# Shaping a nanobody to a lipocalin-like surface

A surface that mixes small hydrophobic patches with charged groups poses a chemical problem: a binder must cover the former without burying the latter unpaired. Here that surface lay mostly on the strands and loops of a lipocalin-like domain-containing protein from Acetobacteraceae, and the binder was a nanobody. All structures and effects on binding were computational predictions, not measurements.

Target sequence: MKEKMIGIWRLVQVTARDPEGRIIPSEFGPTPIGTVQFDAERMMAALGDSRPPAAGETRFWVAYTGVWDFDGTVLSTRVDAAHPANRIGTDQVRQVRFEGARVVLQPPLRMVKGVVNHLELAWEKVG

Starting nanobody: QVQLQESGGGLVQAGGSLRLSCAASGHIYIIKIMGWFRQAPGKEREFVGAIRLKDDSTSYADSVKDRFTISRDNAKNTVYLEMNNLKPEDTAVYYCAAGLIGSRRLSDERWYSYWGQGTQVTVSS

Here is the predicted structure of the unmutated complex.
């Protein structure tokens, strides 16, 4: 099962939905950018908003690395380096489904500005 | 999230037997390994034994090998530690632990993310 994830993937879409299923803006913006790489032992990811930030703000981005495991449905990473740093020492868990050439990763539900977000990140393999 | 609840601890005579249980609840589908650790007063927490849920392979500390057995009941999401021929040096608080990375050494505490509150086992002479 891990063999399906080995390689380099490009972020192609981020969809955020509210609890009623309506599409809402995500923190990654309308033009997200990112790369994730998996080898046999470790993964690394960096992703964020591709747009310049507003004056006085910083661009939204996240990155992390760690040892990973995948059982065909659940992807888990024990994080040993990250931005923001509060992810270090945590487990990052994603539900996984395959849609043709894409893999869709779904993190746990998150509260963003008082709204529960159902987030899906679609990736395409590039190497 | 995952919650672990231990049960079955208590006082037992040397040479006796005891079975500990660890019930997992919550998002249990993310768990890949479950194990037991123990801590005696004034000592560091030490590995006792663990099971990899993918294939039921087990690993045990040398000090308990051939006396302790780990088994599980998939229907109840419960792992057991059967302790036989107990000795006074087995006296400790026993902790159940669960981890999300199943491809690493079972005895390495780093791979366990969720911990129970512990159950006391006291072995009298």
């Amino acid at each position: 099962m891990k063999e399906k994830m080995i390689g380099i993937w490009r972020l192609v879409q981020v969809t955020a939905r509210d609890p009623e299923g309506r599409i809402i803006p995500s923190e990654f913006g309308p033009t997200p950018i990112g790369t994730v790489q998996f080898d046999a032992e470790r993964m690394m990811a960096a992703l964020g908003d591709s747009r310049p930030p507003a004056a006085g703000e910083t661009r939204f981005w996240v990155a992390y690395t760690g040892v990973w495991d995948f059982d065909g449905t659940v992807l888990s990473t024990r994080v040993d380096a990250a931005h923001p740093a509060n992810r270090i020492g945590t487990d990052q868990v994603r539900q996984v489904r395959f849609e043709g050439a894409r893999v869709v990763l779904q993190p746990p539900l998150r509260m963003v500005k008082g709204v529960v977000n159902h987030l899906e990140l679609a990736w395409e393999k590039v190497g | 999230q995952v919650q672990l609840q231990e049960s079955g601890g208590g006082l037992v005579q040397a040479g006796g037997s005891l079975r500990l249980s660890c019930a997992a609840s919550g998002h249990i589908y993310i768990i890949k390994i479950m194990g037991w650790f123990r801590q005696a007063p004034g000592k560091e927490r030490e590995f006792v034994g663990a099971i990899r849920l993918k294939d039921d392979s087990t690993s045990y500390a040398d000090s308990v090998k051939d006396r302790f057995t780990i088994s599980r009941d998939n229907a109840k999401n419960t792992v057991y530690l059967e302790m036989n021929n107990l000795k006074p040096e087995d006296t400790a608080v026993y902790y159940c632990a669960a981890g999300l990375i199943g491809s690493r050494r079972l005895s390495d505490e780093r791979w366990y993310s969720y911990w129970g509150q512990g159950t006391q086992v006291t072995v009298s002479s």

Residues are numbered sequentially along each chain, without an antibody scheme. Each round edited the nanobody's working design, the best so far, and was compared with it. The binding loops CDR1 and CDR3 made the starting contacts.

## Round 1

Changing isoleucine 101 to phenylalanine, arginine 104 to alanine and serine 113 to asparagine, all in CDR3, lowered predicted binding. Phe101 reached the target's Arg78 and Asp91 but left Val67. Ala104 lost arginine's hold on the target's Val67 and Glu41 backbone, and Asn113 hydrogen-bonded to Asp91 but no longer to Arg78. These losses probably outweighed the ring's added reach.

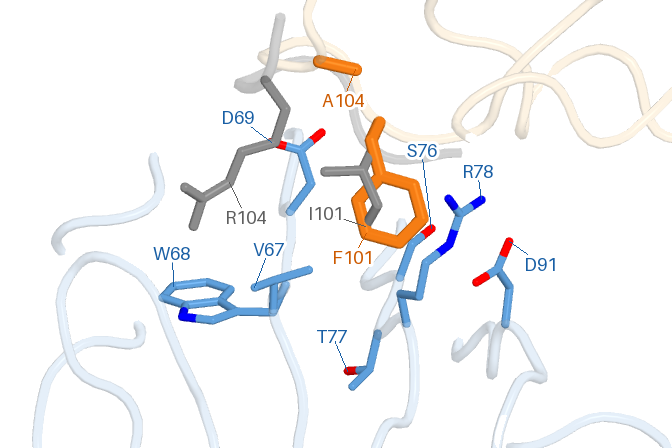
Isoleucine 101 to phenylalanine and arginine 104 to alanine near target Val67 and Arg78, with old side chains gray, new ones orange and target residues blue. These views use one predicted model apiece and draw its polar contacts as dashes; the text counts only contacts that most of the models share.

## Round 2

With isoleucine 101 to arginine, arginine 104 to methionine and serine 113 to histidine, modelled binding was far weaker. No reliable pose emerged. A charge at 101 may have been ill suited to a spot where isoleucine had packed against the target's Val67 and Trp68.

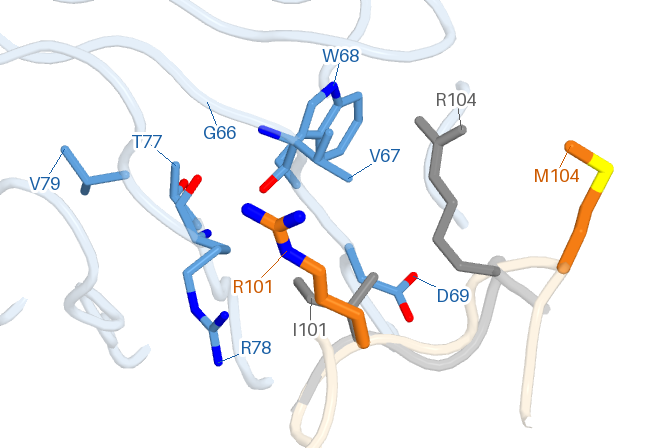
Isoleucine 101 to arginine and arginine 104 to methionine, laid onto the earlier pose near target Val67 and Asp69.

## Round 3

In the variant carrying leucine 53 to tryptophan, leucine 100 to alanine and isoleucine 101 to leucine, the computed interaction was strengthened. Ala100 still touched the target's Asp91 and gained a backbone hydrogen bond to Ser76, while Leu101 traded Trp68 for Arg78. In CDR1, Tyr29 gained the target's Gln95, Ile30 gained Val93, and Lys32 shifted its packing from Asp71 to Val74.

Position 53, in CDR2, made no steady contact before or after. A smaller residue at 100 and different branching at 101 may have let the loops settle closer. This became the working design.

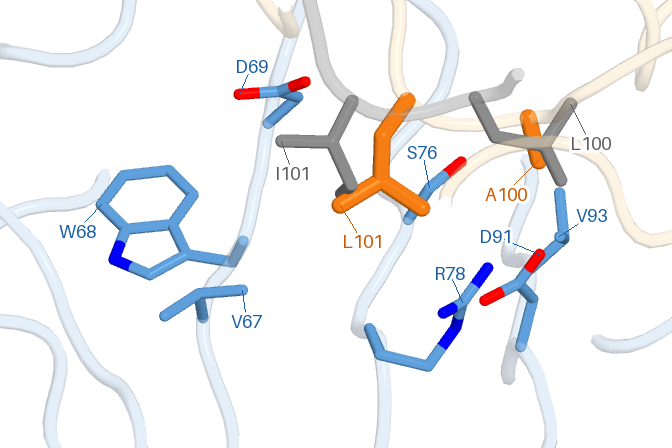
Isoleucine 101 to leucine and leucine 100 to alanine beside target Ser76, Arg78 and Asp91.

## Round 4

Swapping aspartate 56 to glycine, arginine 110 to lysine and serine 113 to leucine gave a stronger predicted binder. Ser113 had hydrogen-bonded to the target's Arg78 and Asp91; Leu113 packed against both and Thr90. Charged side chains have hydrocarbon stems, which leucine plausibly covered. Lys110 kept the backbone hydrogen bond to the target's Arg78, and position 56 stayed out of contact. All three edits were carried forward.

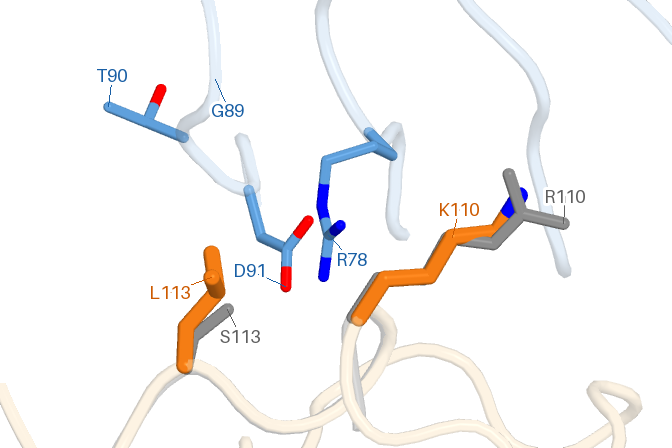
Serine 113 to leucine and arginine 110 to lysine beside target Arg78, Thr90 and Asp91.

## Round 5

Taken together, lysine 32 to arginine, leucine 101 to isoleucine and leucine 113 to isoleucine appeared strongly to disfavor modelled binding. Arg32 preserved the salt bridge to the target's Asp71. In the working design, Leu101 spanned the target's Val67, Trp68, Asp69, Ser76, Arg78 and Asp91; Ile101 reached only Asp69, Ser76 and Thr77. Ile113 lost the target's Arg78, and Arg104 lost Val67 and the Trp68 backbone. Branching nearer the backbone probably fitted less well.

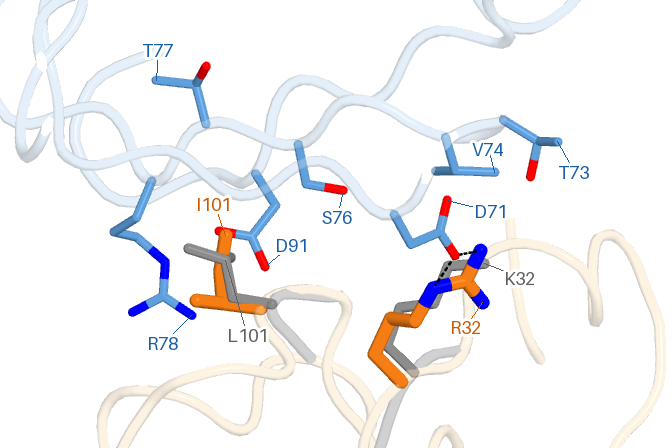
Leucine 101 to isoleucine and lysine 32 to arginine near target Asp71, Ser76 and Arg78.

## Round 6

With alanine 100 to threonine, leucine 101 to arginine and arginine 104 to tyrosine, predicted binding fell sharply. The complex could not be placed with confidence. In the working design, Arg104 formed salt bridges with the target's Glu41 and Asp69, despite lying near the positive Lys2. Neutral tyrosine could not replace those bridges, and position 101 again carried a charge.

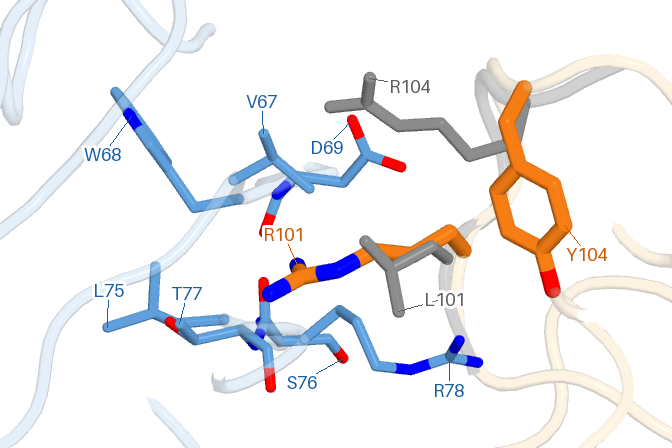
Leucine 101 to arginine and arginine 104 to tyrosine, laid onto the earlier pose near target Val67 and Asp69.

## Round 7

Changing tyrosine 29 to serine, serine 103 to arginine and leucine 113 to serine sent computed binding far down. Tyr29 had covered the target's Val74, Val93 and Gln95, whereas serine only grazed Gln95. Arg103 lost serine's side-chain hydrogen bond to the target's Asp69 and approached Lys2, a likely repulsion. Ser113 exchanged packing for hydrogen bonds, and Leu101 slipped off the target's Val67 and Trp68.

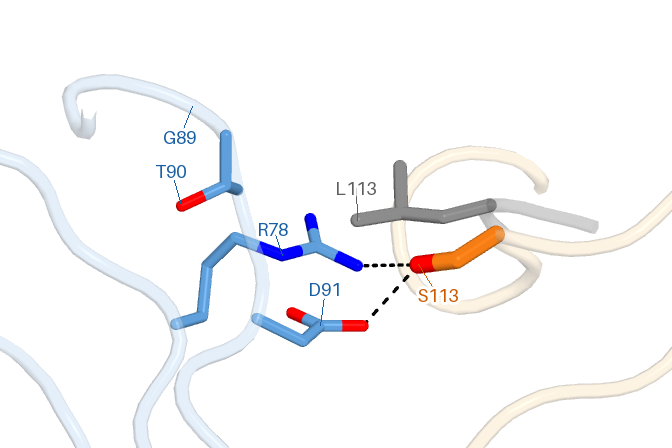
Leucine 113 to serine beside target Arg78, Thr90 and Asp91.

## Round 8

With histidine 27 to methionine, isoleucine 30 to alanine and methionine 34 to threonine, all in CDR1, predicted binding was stronger. His27 had only brushed the target's Pro108; Met27 packed against it, a natural pairing of nonpolar groups. Ala30 retained the target's Val93, and position 34 made no steady contact either way. The methionine contact offered a possible explanation, though no edit was isolated. This became the working design.

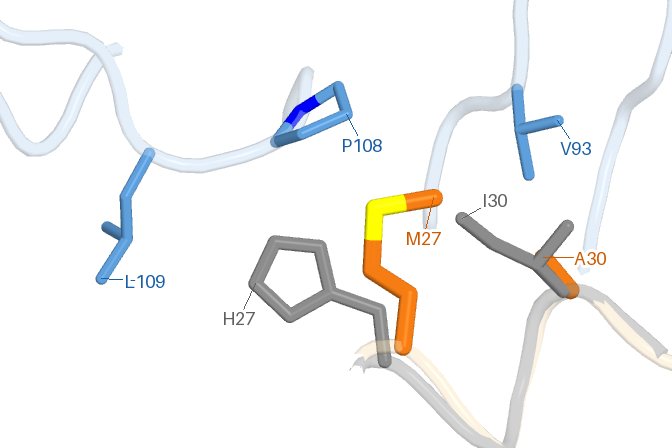
Histidine 27 to methionine and isoleucine 30 to alanine near target Val93 and Pro108.

## Round 9

In the variant with tyrosine 29 to asparagine, glycine 102 to asparagine and tryptophan 111 to phenylalanine, the modelled interaction was greatly weakened. No dependable pose was found. Trp111 had packed on the target's Val67 and Arg78, so shrinking both it and Tyr29 probably removed cover from separate patches.

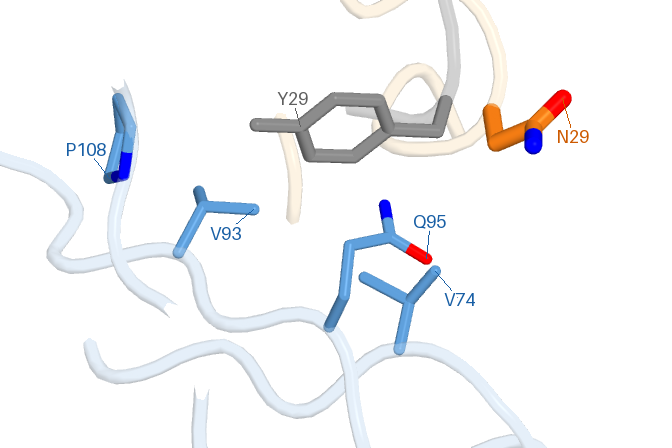
Tyrosine 29 to asparagine near target Val74, Val93 and Gln95.

## Round 10

Swapping tyrosine 29 to glycine, lysine 32 to leucine and leucine 101 to serine left a far weaker predicted binder. Its placement was uncertain. The edits removed a ring, the charge paired with the target's Asp71 and a central hydrophobic side chain, and any of these could have mattered.

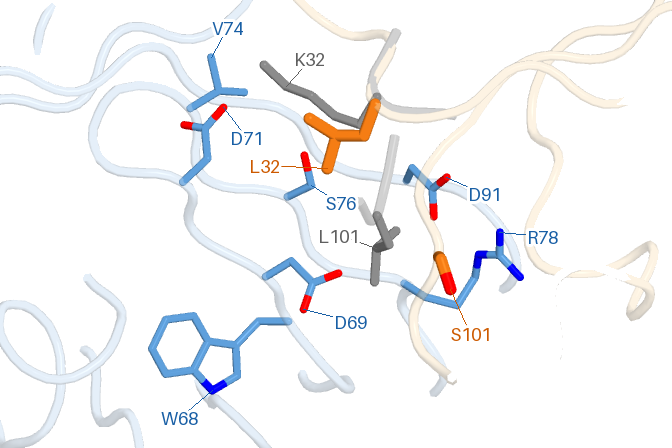
Leucine 101 to serine and lysine 32 to leucine, laid onto the earlier pose near target Asp71, Val74 and Ser76.

## Round 11

Together, alanine 30 to isoleucine, lysine 32 to arginine and leucine 113 to serine appeared to disfavor computed binding. Ile30 and Arg32 kept their positions' contacts. Ser113 hydrogen-bonded to the target's Arg78 and Asp91 but gave up leucine's packing, while Tyr29 lost Val93 and Leu101 lost Asp91. As in round 4, the comparison suggested that packing served position 113 better.

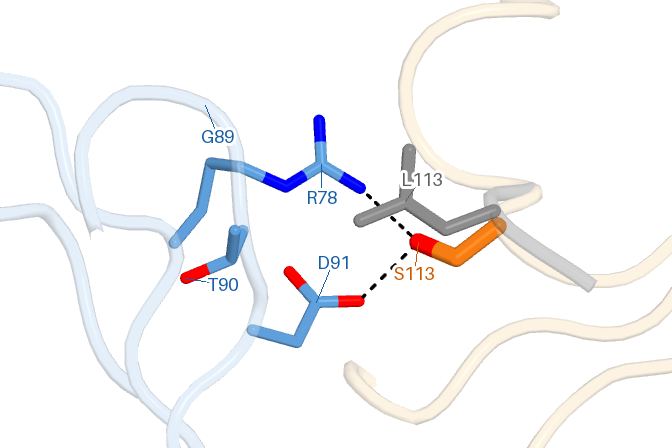
Leucine 113 to serine near target Arg78 and Asp91.

## Round 12

With tyrosine 29 to phenylalanine, glycine 102 to asparagine and leucine 113 to asparagine, predicted binding fell. Phe29 kept tyrosine's partners, suggesting that the ring supplied those contacts. Asn102 retained the backbone hydrogen bond to the target's Asp69. Asn113 hydrogen-bonded to the target's Asp91 and Gly89 backbone but left Arg78 and Thr90, and Arg104 lost its salt bridge to Asp69.

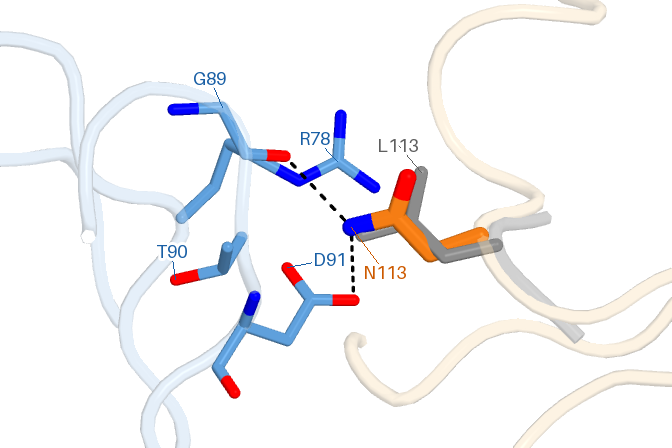
Leucine 113 to asparagine beside target Gly89 and Asp91.

## Round 13

Changing leucine 101 to isoleucine, lysine 110 to asparagine and leucine 113 to serine lowered modelled binding greatly. Ile101 showed the same narrowed footprint as in round 5, and Ser113 held only the target's Asp91. Asn110 kept its bond to the target's Arg78, as expected of a backbone contact. Nearby, Ser103 lost its side-chain bond to the target's Asp69, and Arg104 left Val67.

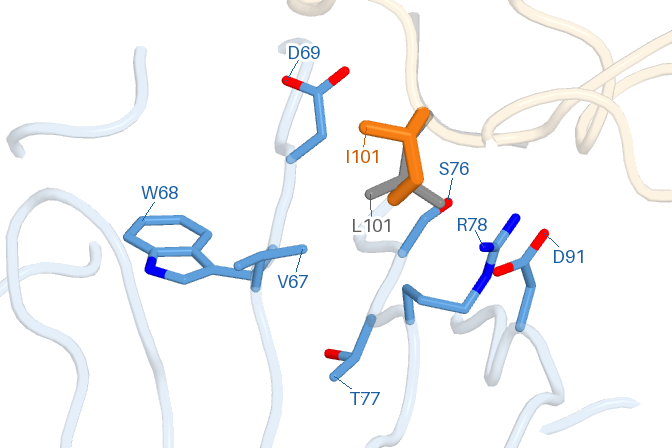
Leucine 101 to isoleucine among target Asp69, Ser76 and Thr77.

## Round 14

With arginine 104 to lysine, tyrosine 112 to proline and tyrosine 114 to isoleucine, predicted binding was far weaker. No credible pose resulted. The tyrosines had scarcely touched the target, so their contacts explained little. Lysine may have lacked arginine's hydrogen-bonding reach, or proline may have distorted CDR3.

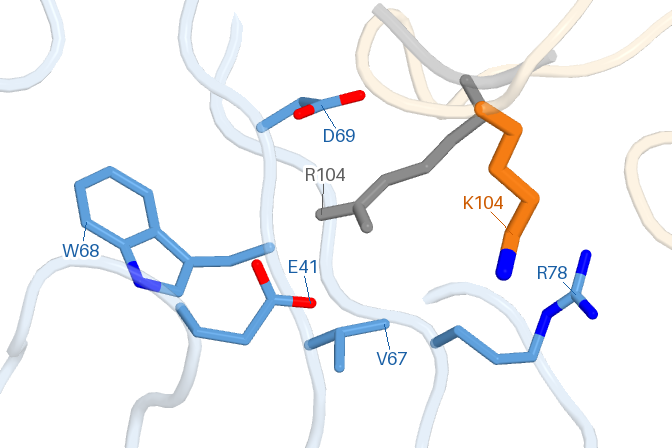
Arginine 104 to lysine, laid onto the earlier pose near target Glu41 and Asp69.

## Round 15

In the variant with tyrosine 29 to phenylalanine, glycine 102 to lysine and leucine 113 to asparagine, the computed interaction was greatly weakened. Phe29 and Asn113 behaved as in round 12. Only position 102 differed from that variant, so lysine appeared less suitable there than asparagine. The contacts did not show why: Lys102 kept the backbone bond to the target's Asp69 and even packed on Asp71.

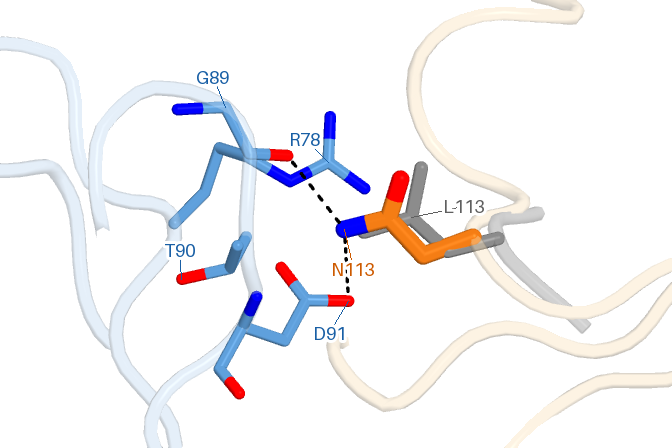
Leucine 113 to asparagine near target Gly89, Thr90 and Asp91.

## Round 16

Swapping tryptophan 111 to phenylalanine, tyrosine 112 to methionine and leucine 113 to phenylalanine produced a much weaker predicted binder. Both phenylalanines lost the target's Arg78, which Met112, like tyrosine, only skimmed. Ala100 gained a backbone bond to the target's Asp91, but Leu101 lost that residue and Arg104 lost its Asp69 salt bridge. Hydrophobicity apparently needed the proper shape.

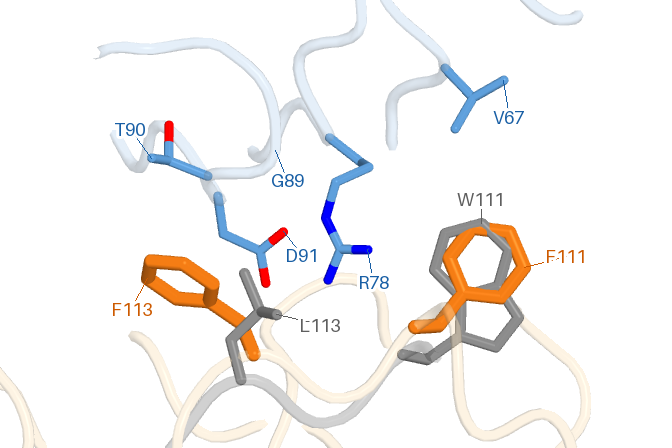
Leucine 113 to phenylalanine and tryptophan 111 to phenylalanine near target Val67, Arg78 and Asp91.

## Round 17

Combined, glycine 102 to isoleucine, serine 103 to alanine and arginine 104 to serine appeared strongly to disfavor modelled binding. Ile102 added packing on the target's Asp69, but positions 103 and 104 lost all steady contact, and Leu101 left Val67 and Asp91. Nonpolar contact was probably a poor substitute for hydrogen bonds and salt bridges to acidic groups.

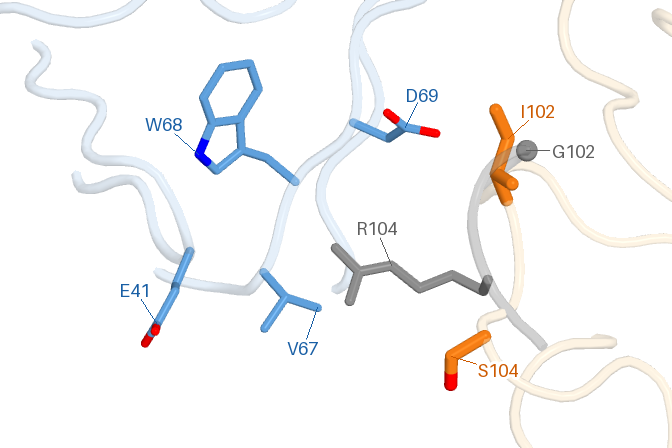
Arginine 104 to serine and glycine 102 to isoleucine near target Glu41 and Asp69.

## Round 18

With glycine 102 to glutamine, serine 103 to threonine and arginine 104 to leucine, predicted binding fell steeply. Gln102 packed on the target's Asp69, but Thr103, despite its hydroxyl, made no steady contact, nor did Leu104. Trp111 also left the target's Arg78. Dismantling the polar network was again the likely cost.

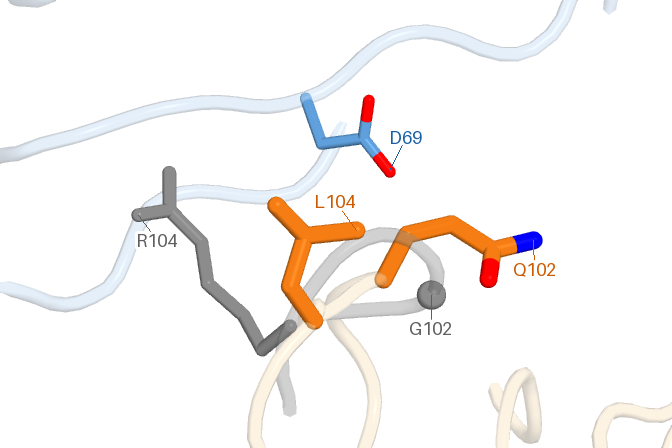
Arginine 104 to leucine and glycine 102 to glutamine near target Asp69, with the old binder laid onto the new pose.

## What this target wants from a binder

The best design came from round 8 and included the edits of rounds 3 and 4. Its interface was modelled with confidence, and its predicted binding was far better than the starting nanobody's.

Final nanobody: QVQLQESGGGLVQAGGSLRLSCAASGMIYAIKITGWFRQAPGKEREFVGAIRWKDGSTSYADSVKDRFTISRDNAKNTVYLEMNNLKPEDTAVYYCAAGALGSRRLSDEKWYLYWGQGTQVTVSS

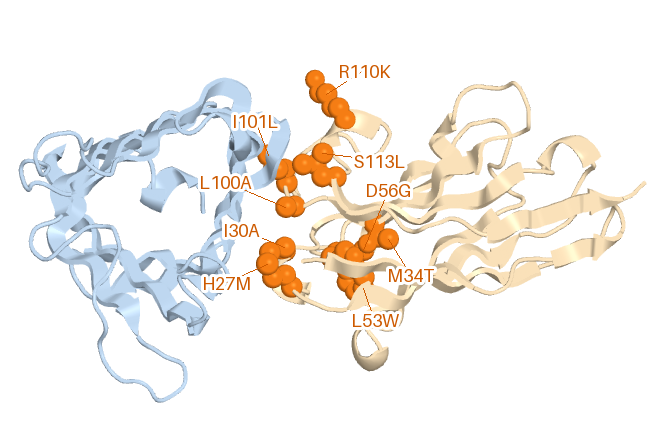
The final complex, with the target pale blue, the binder pale orange and side chains changed from the start as orange spheres.

Because edits came in groups, preferences at single positions remained inferences. In CDR3, the predictions favored Ala100 beside Leu101, which spanned the target's strands from Val67 to Asp91, and Trp111 and Leu113 against its Arg78. The target's acidic Glu41 and Asp69 were best met by Gly102, Ser103 and Arg104, supplying backbone bonds, a small hydroxyl and a positive charge.

In CDR1, the predictions favored an aromatic ring at 29 over the target's Val74 and Val93, Lys32 against its Asp71, Met27 on its Pro108 and a small Ala30.

They disfavored designs that put charged, polar or differently shaped residues in place of Leu101 or Leu113, removed the ring at 29, shrank Trp111, enlarged Gly102 or replaced Ser103 or Arg104.